The starting design was a 119-residue nanobody against bacterial molybdenum cofactor biosynthesis protein B, with its three binding loops lying across a mostly helical surface.

Target: MIRTAIVTLSDKGSKGEREDKSGEIIRTMLQQINTSIVAYEIIPDEKDLIIKKLREFSKLSDLIITTGGTGVGPRDITPEATRAVIEKELPGFGEAMRMEGMKHTPRAMGSRAVAGIYRQTLIINLPGSPKGVAENLSVVLPVIPHTINLIKGTVTDCAKDREQHPHR

Starting nanobody: EVQLVESGGGLVQPGGSLRLSCAASGFTLRYSDMSWVRQAPGKGLEWIGRIDIIGRTDYNPSLKSLVTISRDNSKNTLYLQMNSLRAEDTATYYCARIMYTNDGKVLIWGQGTTVTVSS

Backbone model:
């Protein structure tokens, strides 16, 4: 059971002025892994608040998914806050998500999403839009359970995965 | 409660075509990776293909020219189109929801619908 926290970065959402459609999509897509949502919060795009929340939620979760604040706008600060928290960056996650996004639009080059590890918690940034969430999370979702087990030291090896997946 | 109900099976002539449906409830099909598998009488399971949430499909190479997976998100329904059917395509056909685990992926299956290809 993967304990998961979802953090939505939205100035309007934190004031109740916008429905969090992206947060709902994340929750629905996470049903494809054995997870329990242990925390959910919508907060404004403020660097110090994001840092505090990521550290707070890492204490109760194995996975933190953020949505929003990954572009190049003046309020977009999620990657900087995430880098301030993580102890190890996982650049392949961000690379895979951007490569997938660029299949749909060259504007995906502007995504500054980060993934990394803080203590025993995997933290992954997603774009703010519902479409961006679906596209980006779909790329990394299949490897999240294995990655978390590696972080916690409970995985035996990757060769077992191939032997147990006869359907391709 | 998650449920998958296949329909559209039946008797069909060799060379014919058939579209199977899979009605999903208890989850949003649009945001799930889905698969079709089949089992011929007395045989093991055979993977047909999958569709992911962004519409990419991947098929068993031996069936690739004969099948198409699609979905209608407004009806929460998955489809399998089959063409140029032969007697060896006689099987029970299942749609499945894909779950990802630390050990790989697992399929959660529907009830199945039976297709018989016979003269």
């Amino acid at each position: 059971m993967i304990r998961t926290a979802i953090v939505t970065l939205s100035d309007k959402g934190s004031k109740g002025e916008r429905e969090d459609k992206s947060g709902e999509i994340i929750r629905t897509m996470l049903q494809q892994i054995n997870t329990s949502i242990v925390a959910y919060e919508i907060i404004p795009d403020e660097k110090d608040l994001i840092i505090k929340k990521l550290r707070e939620f890492s204490k109760l979760s194995d996975l933190i998914i953020t949505t929003g604040g990954t572009g190049v706008g003046p309020r977009d600060i999620t990657p900087e806050a995430t880098r301030a928290v993580i102890e190890k960056e996982l650049p392949g996650f961000g690379e895979a998500m951007r490569m997938e996004g660029m299949k749909h639009t060259p504007r995906a080059m502007g995504s500054r999403a980060v993934a990394g590890i803080y203590r025993q918690t995997l933290i992954i940034n997603l774009p703010g839009s519902p479409k961006g969430v679906a596209e980006n999370l779909s790329v990394v979702l299949p490897v999240i359970p294995h990655t978390i087990n590696l972080i916690k030291g409970t995985v035996t090896d990757c060769a077992k995965d191939r032997e147990q997946h006869p359907h391709r | 409660e998650v449920q998958l109900v296949e329909s559209g099976g039946g008797l069909v002539q060799p060379g014919g075509s058939l579209r199977l449906s899979c009605a999903a409830s208890g989850f949003t099909l649009r945001y799930s990776d889905m698969s079709w598998v089949r089992q011929a009488p007395g045989k093991g399971l055979e993977w047909i293909g999958r569709i992911d949430i962004i519409g990419r499909t991947d098929y068993n190479p031996s069936l690739k020219s004969l099948v198409t997976i699609s979905r209608d998100n407004s009806k929460n329904t998955l489809y399998l189109q089959m063409n140029s059917l032969r007697a060896e395509d006689t099987a029970t056909y299942y749609c499945a929801r894909i779950m990802y685990t630390n050990d790989g992926k697992v399929l959660i299956w529907g009830q199945g619908t039976t297709v018989t290809v016979s003269s």

All structures and binding effects described here were computed, not measured. Residues are numbered sequentially along each chain, not by an antibody scheme.

CDR1 lay along the target helix carrying Ile25 to Gln32. CDR2 reached target Met29, Glu100 and the stretch from Ala134 to Ser138, while CDR3 spanned from target Gln31 to Asn149. Every mutation was made in the nanobody, starting from the best design so far, called the parent.

## Variant 1: Asp52→Asn/Asn102→Pro

Asp52 in CDR2 had no stable target contact, while Asn102 in CDR3 rested against target Pro145 and Asn149. Together the mutations improved predicted binding, and both were kept. Asn52 still had no partner, but Pro102 retained the packing and added a backbone hydrogen bond to target His146. That bond may have helped, although neither mutation was tested alone.

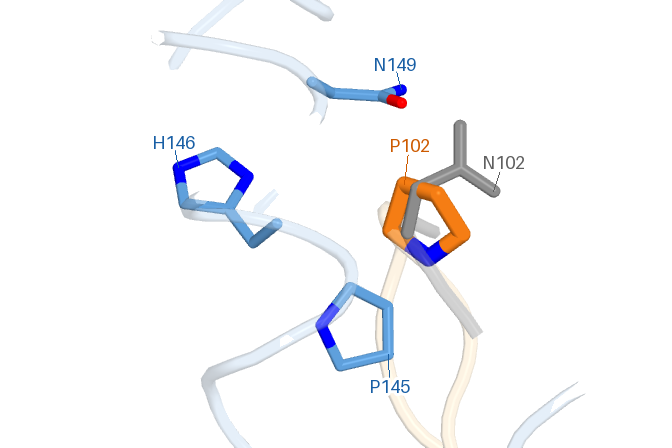
Asn102→Pro, with the old side chain gray, the new one orange, and target Pro145, His146 and Asn149 blue. The close-ups each come from a single predicted structure, whose polar contacts are dashed; the text follows the consensus of the predictions, so the two can differ.

## Variant 2: Met99→Leu

Met99 in CDR3 touched target Gln32 and Ile33. With leucine there, the target was expected to be bound about as well as by the parent, so methionine stayed. Leu99 reached only Gln32, suggesting that the Ile33 contact contributed little.

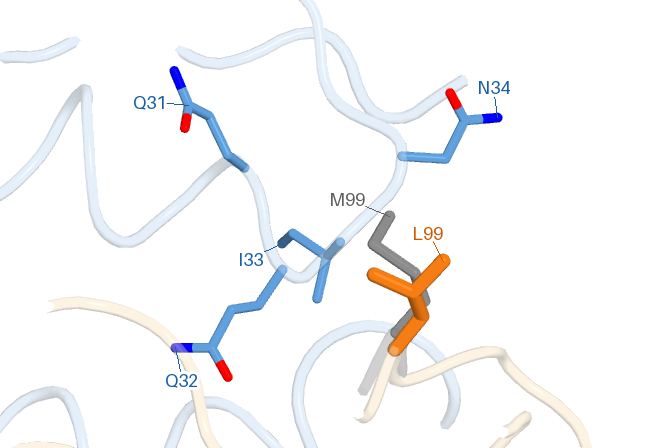
Met99→Leu beside target Gln31, Gln32, Ile33 and Asn34.

## Variant 3: Phe27→Ala

Phe27 in CDR1 only grazed target Gln31. The alanine variant showed essentially no change in computed affinity and was not kept. Ala27 made no lasting contact, so the ring appeared dispensable for binding.

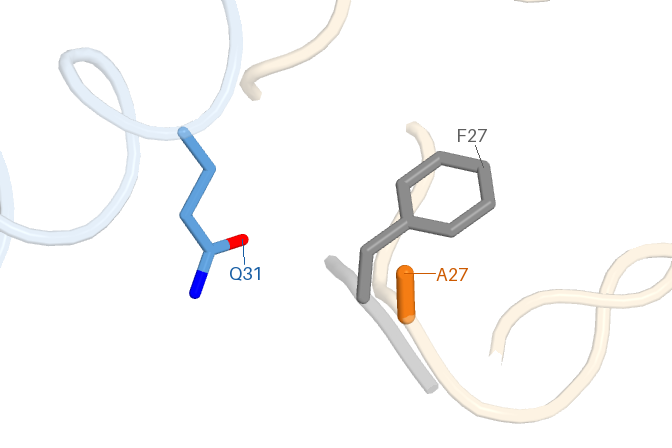
Phe27→Ala near target Gln31.

## Variant 4: Asp33→Arg

Asp33 in CDR1 lay against target Gln32 and made a backbone hydrogen bond to it. The modelled interface with arginine was worse than the parent's, and aspartate remained. The variant could not be placed reliably on the target. A long, positive side chain may have been hard to fit where a short, negative one had sat.

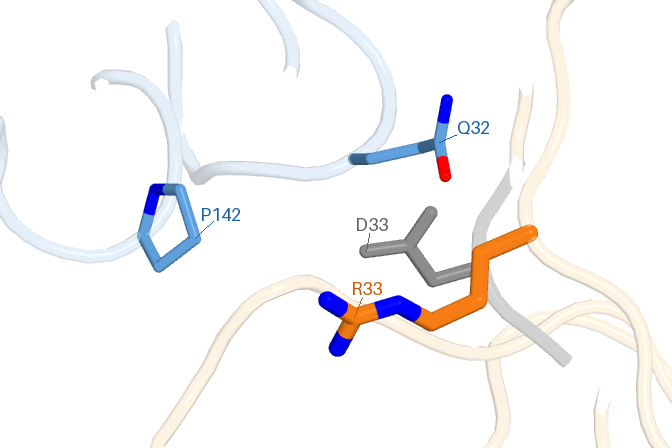
Asp33→Arg with target Gln32 and Pro142.

## Variant 5: Ile54→Leu

Ile54 in CDR2 leaned on target Glu100 and Glu135. Changing it to leucine helped predicted binding, and this variant became the parent. Leu54 kept both contacts and also reached target Ser138. Leucine is the same size as isoleucine but branches farther from the backbone, which probably suited the shape of this surface.

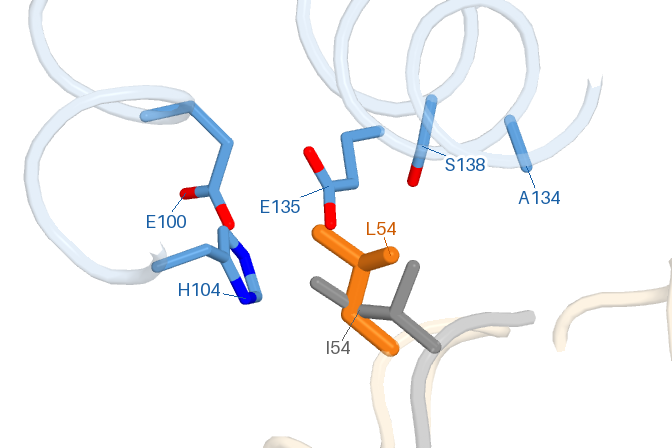
Ile54→Leu among target Glu100, Glu135 and Ser138.

## Variant 6: Arg56→Ser/Met99→Gln

Arg56 in CDR2 formed a salt bridge with target Glu100, close to the like charge of target Lys103. Met99 touched target Gln31, Gln32 and Ile33. Predicted binding worsened with the pair, which was set aside.

Ser56 had no steady partner, while Gln99 packed against target Gln32 and hydrogen-bonded to the backbone of Gln31 and Gln32. The cost could have come from the lost salt bridge, from partly burying a polar amide in place of methionine, or from both.

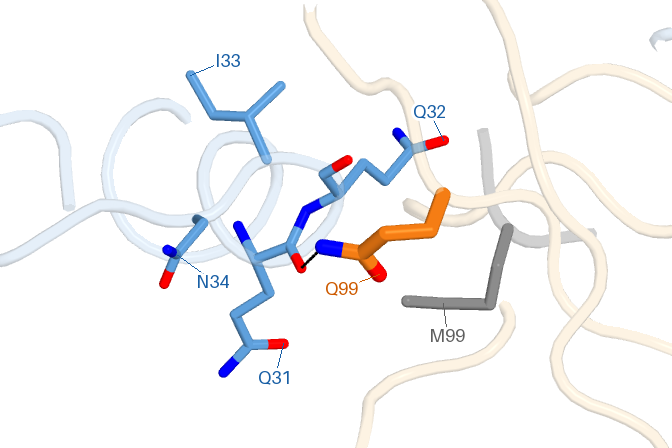
Met99→Gln beside target Gln31, Gln32, Ile33 and Asn34.

## Variant 7: Tyr100→Trp

Tyr100 in CDR3 packed against target Gln32 and Pro142, sharing a backbone-to-backbone hydrogen bond with Gln32. After the change to tryptophan, the target was predicted to be bound far worse, so tyrosine stayed. No trustworthy pose emerged. One possibility is that the larger ring system could not fit while the two backbones remained paired.

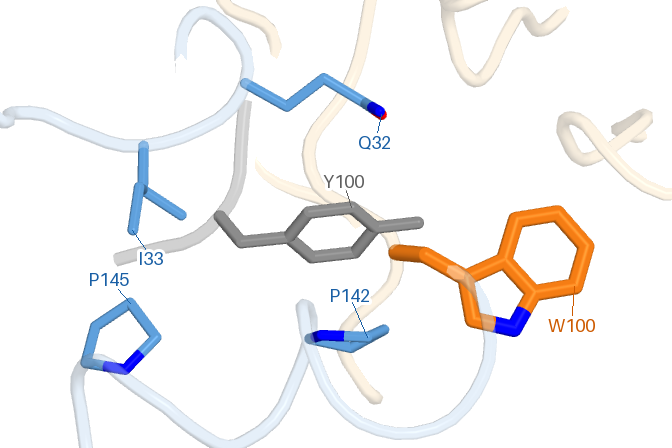
Tyr100→Trp laid onto the parent's pose, with target Gln32, Ile33, Pro142 and Pro145.

## Variant 8: Leu54→Arg

Leu54 contacted target Glu100, Glu135 and Ser138. The arginine variant showed a large loss in computed affinity and was dropped, with no dependable pose to inspect. Nearby glutamates might seem to invite a positive charge, but their side chains also offer nonpolar carbons, and compact packing probably mattered more here.

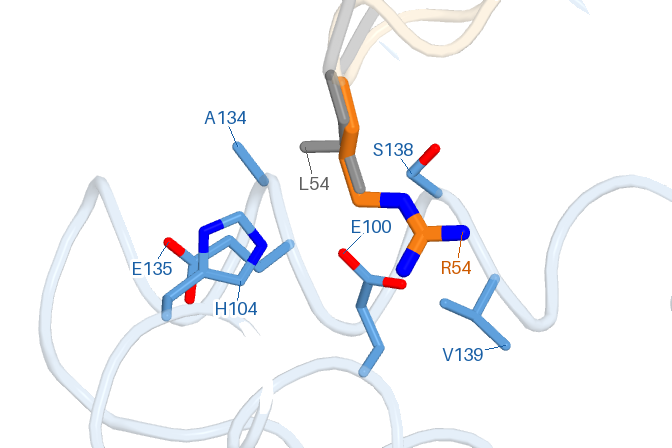
Leu54→Arg laid onto the parent's pose, with target Glu100, His104, Glu135 and Ser138.

## Variant 9: Arg97→Ala

Arg97 in CDR3 hydrogen-bonded to the backbone of target Gln31. With alanine, the predicted interface was poorer than the parent's, and arginine was retained.

Ala97 made no stable contact. Nanobody Phe27 and Thr28 gained contacts around target Gln31, while Leu54 lost its packing with target Glu100 and Ser138. These distant changes suggest that Arg97 helped set how the whole nanobody sat.

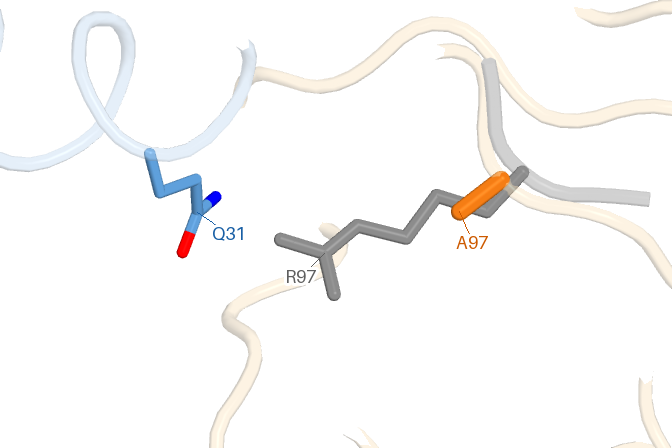
Arg97→Ala near target Gln31.

## Variant 10: Lys105→Glu

Lys105 in CDR3 had no persistent contact with the target. Reversing its charge helped modelled binding, and Glu105 was carried forward. The glutamate had no target partner either, so direct contacts did not explain the gain. An effect on loop shape or overall charge is possible.

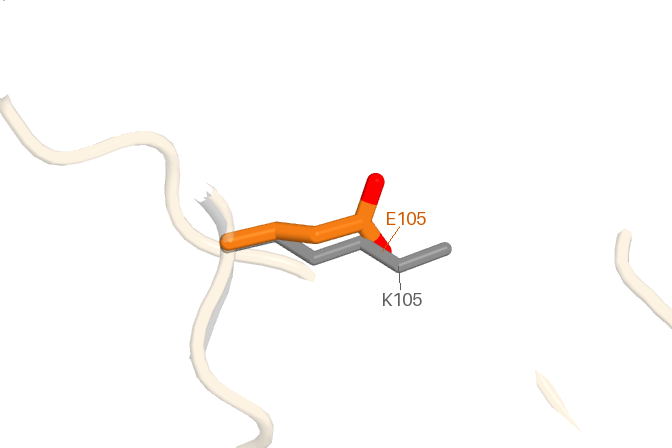
Lys105→Glu, with no target residue close enough to be drawn.

## Variant 11: Ile53→Val/Arg56→Ser

Ile53 in CDR2 nestled against target Met29, Ala134 and Ser138, and Arg56 paired with target Glu100. Predicted binding held roughly level with both mutations, and the parent was unchanged.

Val53 kept only the Met29 contact and Ser56 had none, but the pose shifted and Leu54 picked up target Ala134, perhaps compensating. The salt bridge therefore seemed dispensable, at least in this setting.

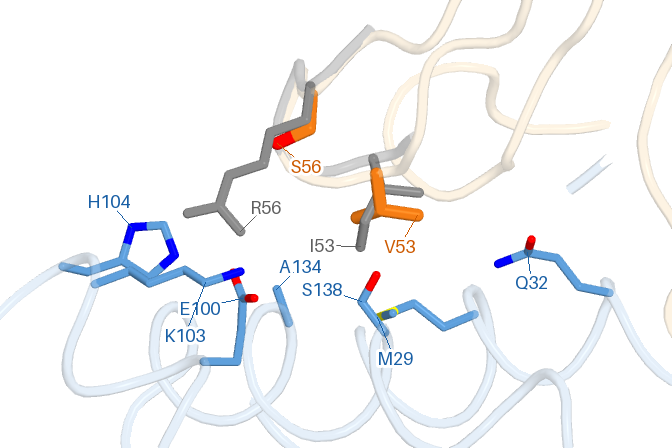
Ile53→Val/Arg56→Ser with target Met29, Glu100, Lys103, Ala134 and Ser138.

## Variant 12: Ser32→Arg

Ser32 in CDR1 just brushed target Gln32. Following its mutation to arginine, the target was expected to be bound better, and the variant became the parent. Arg32 lay against Gln32 and hydrogen-bonded to the backbone of target Gln31. Its length probably let it cross a gap that serine could not.

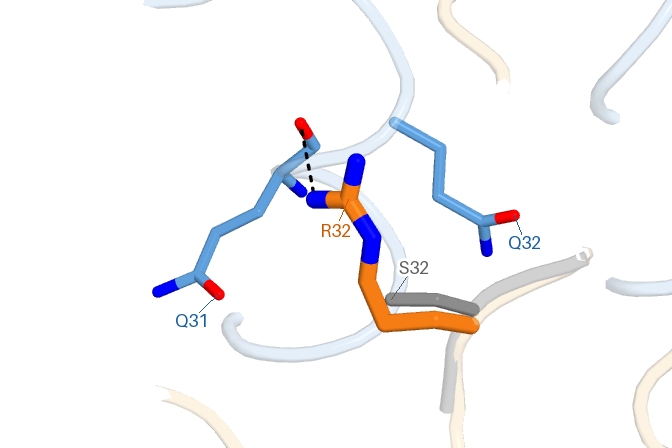
Ser32→Arg beside target Gln31 and Gln32.

## Variant 13: Pro102→Ala

Pro102 touched target Pro145 and Asn149 and made a backbone hydrogen bond to target His146. Alanine brought no clear change in predicted affinity, so proline stayed. Ala102 lost the Pro145 contact but kept the others, suggesting that the backbone interaction mattered more than the proline ring.

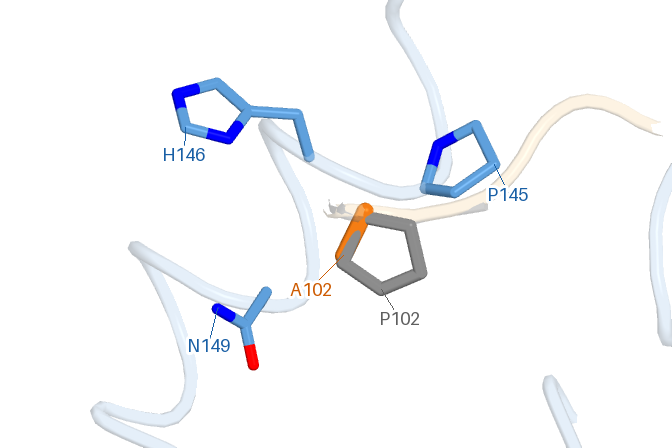
Pro102→Ala with target Pro145, His146 and Asn149.

## Variant 14: Ile53→Phe/Tyr100→Phe

Ile53 sat against target Met29, Ala134 and Ser138, and Tyr100 against target Gln32 and Pro142. The computed interface with two phenylalanines was far worse than the parent's, and neither was kept. The pose was too uncertain to assign contacts. Crowding at position 53 or loss of the hydroxyl at position 100 could have been responsible, but their effects could not be separated.

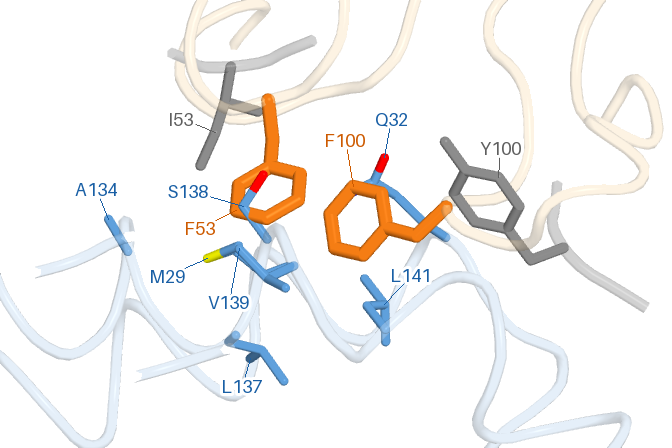
Ile53→Phe/Tyr100→Phe laid onto the parent's pose, with target Met29, Gln32, Ala134, Ser138 and Leu141.

## Variant 15: Tyr31→Arg

Tyr31 in CDR1 covered target Ile25, Thr28 and Met29 and made a backbone hydrogen bond to target Gln32. Arginine hurt predicted binding severely, and tyrosine remained. Arg31 preserved these interactions except the one with Met29. A flexible, charged side chain was probably a poor substitute for a broad ring on this largely nonpolar patch.

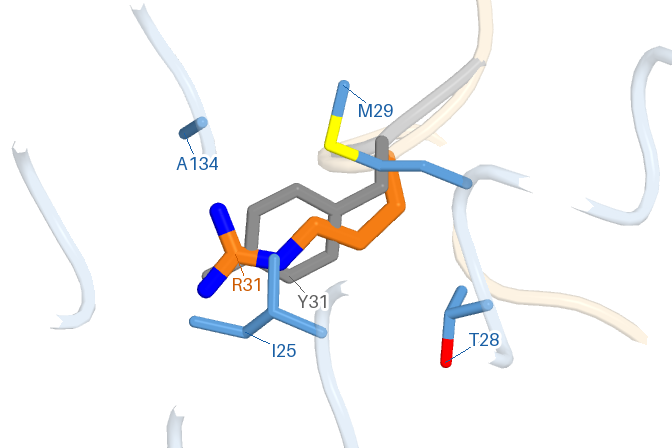
Tyr31→Arg with target Ile25, Thr28, Met29 and Ala134.

## The resulting design

The best design overall was variant 12, carrying Asp52→Asn/Asn102→Pro, Ile54→Leu, Lys105→Glu and Ser32→Arg. It was predicted to bind far better than the starting design, with a confidently modelled interface.

Final nanobody: EVQLVESGGGLVQPGGSLRLSCAASGFTLRYRDMSWVRQAPGKGLEWIGRINILGRTDYNPSLKSLVTISRDNSKNTLYLQMNSLRAEDTATYYCARIMYTPDGEVLIWGQGTTVTVSS

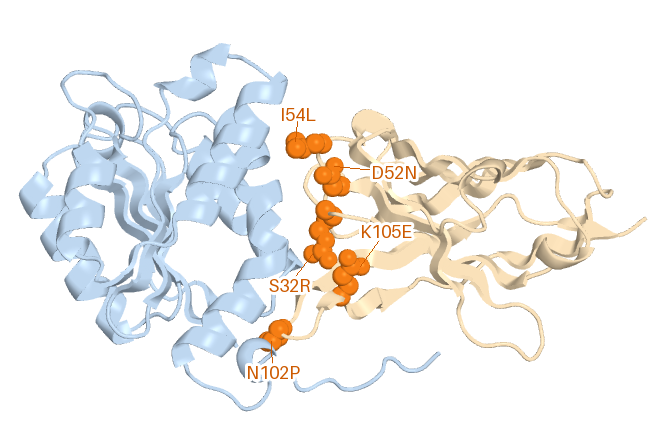
The final complex, with the target pale blue, the nanobody pale orange and the side chains that differ from the start as orange spheres.

## What this target wants

The predictions favored an interface built around target Gln32, which nanobody Tyr31, Arg32, Asp33, Met99 and Tyr100 all contacted, several through backbone hydrogen bonds. They favored tyrosine at nanobody position 31 to cover target Ile25 and Met29, and at position 100 to meet target Pro142. Arginine suited position 32, where it reached the target backbone. It was also preferred to alanine at 97, although Arg97 was no longer among the final contacts.

Elsewhere on the nanobody, the models favored compact aliphatic residues at 53 and 54, especially leucine at 54, and proline or alanine at 102 beside target His146. Glutamate was preferred at 105 for reasons that remained unclear. Alanine at 27 and leucine at 99 were tolerated, while evidence for Arg56 was mixed.

The predictions argued against arginine at nanobody positions 31, 33 and 54, tryptophan at 100, and the pairs Ile53→Phe/Tyr100→Phe and Arg56→Ser/Met99→Gln. Extra reach appeared useful where there was a gap to cross, whereas added bulk or positive charge was disfavored where a side chain already fitted closely.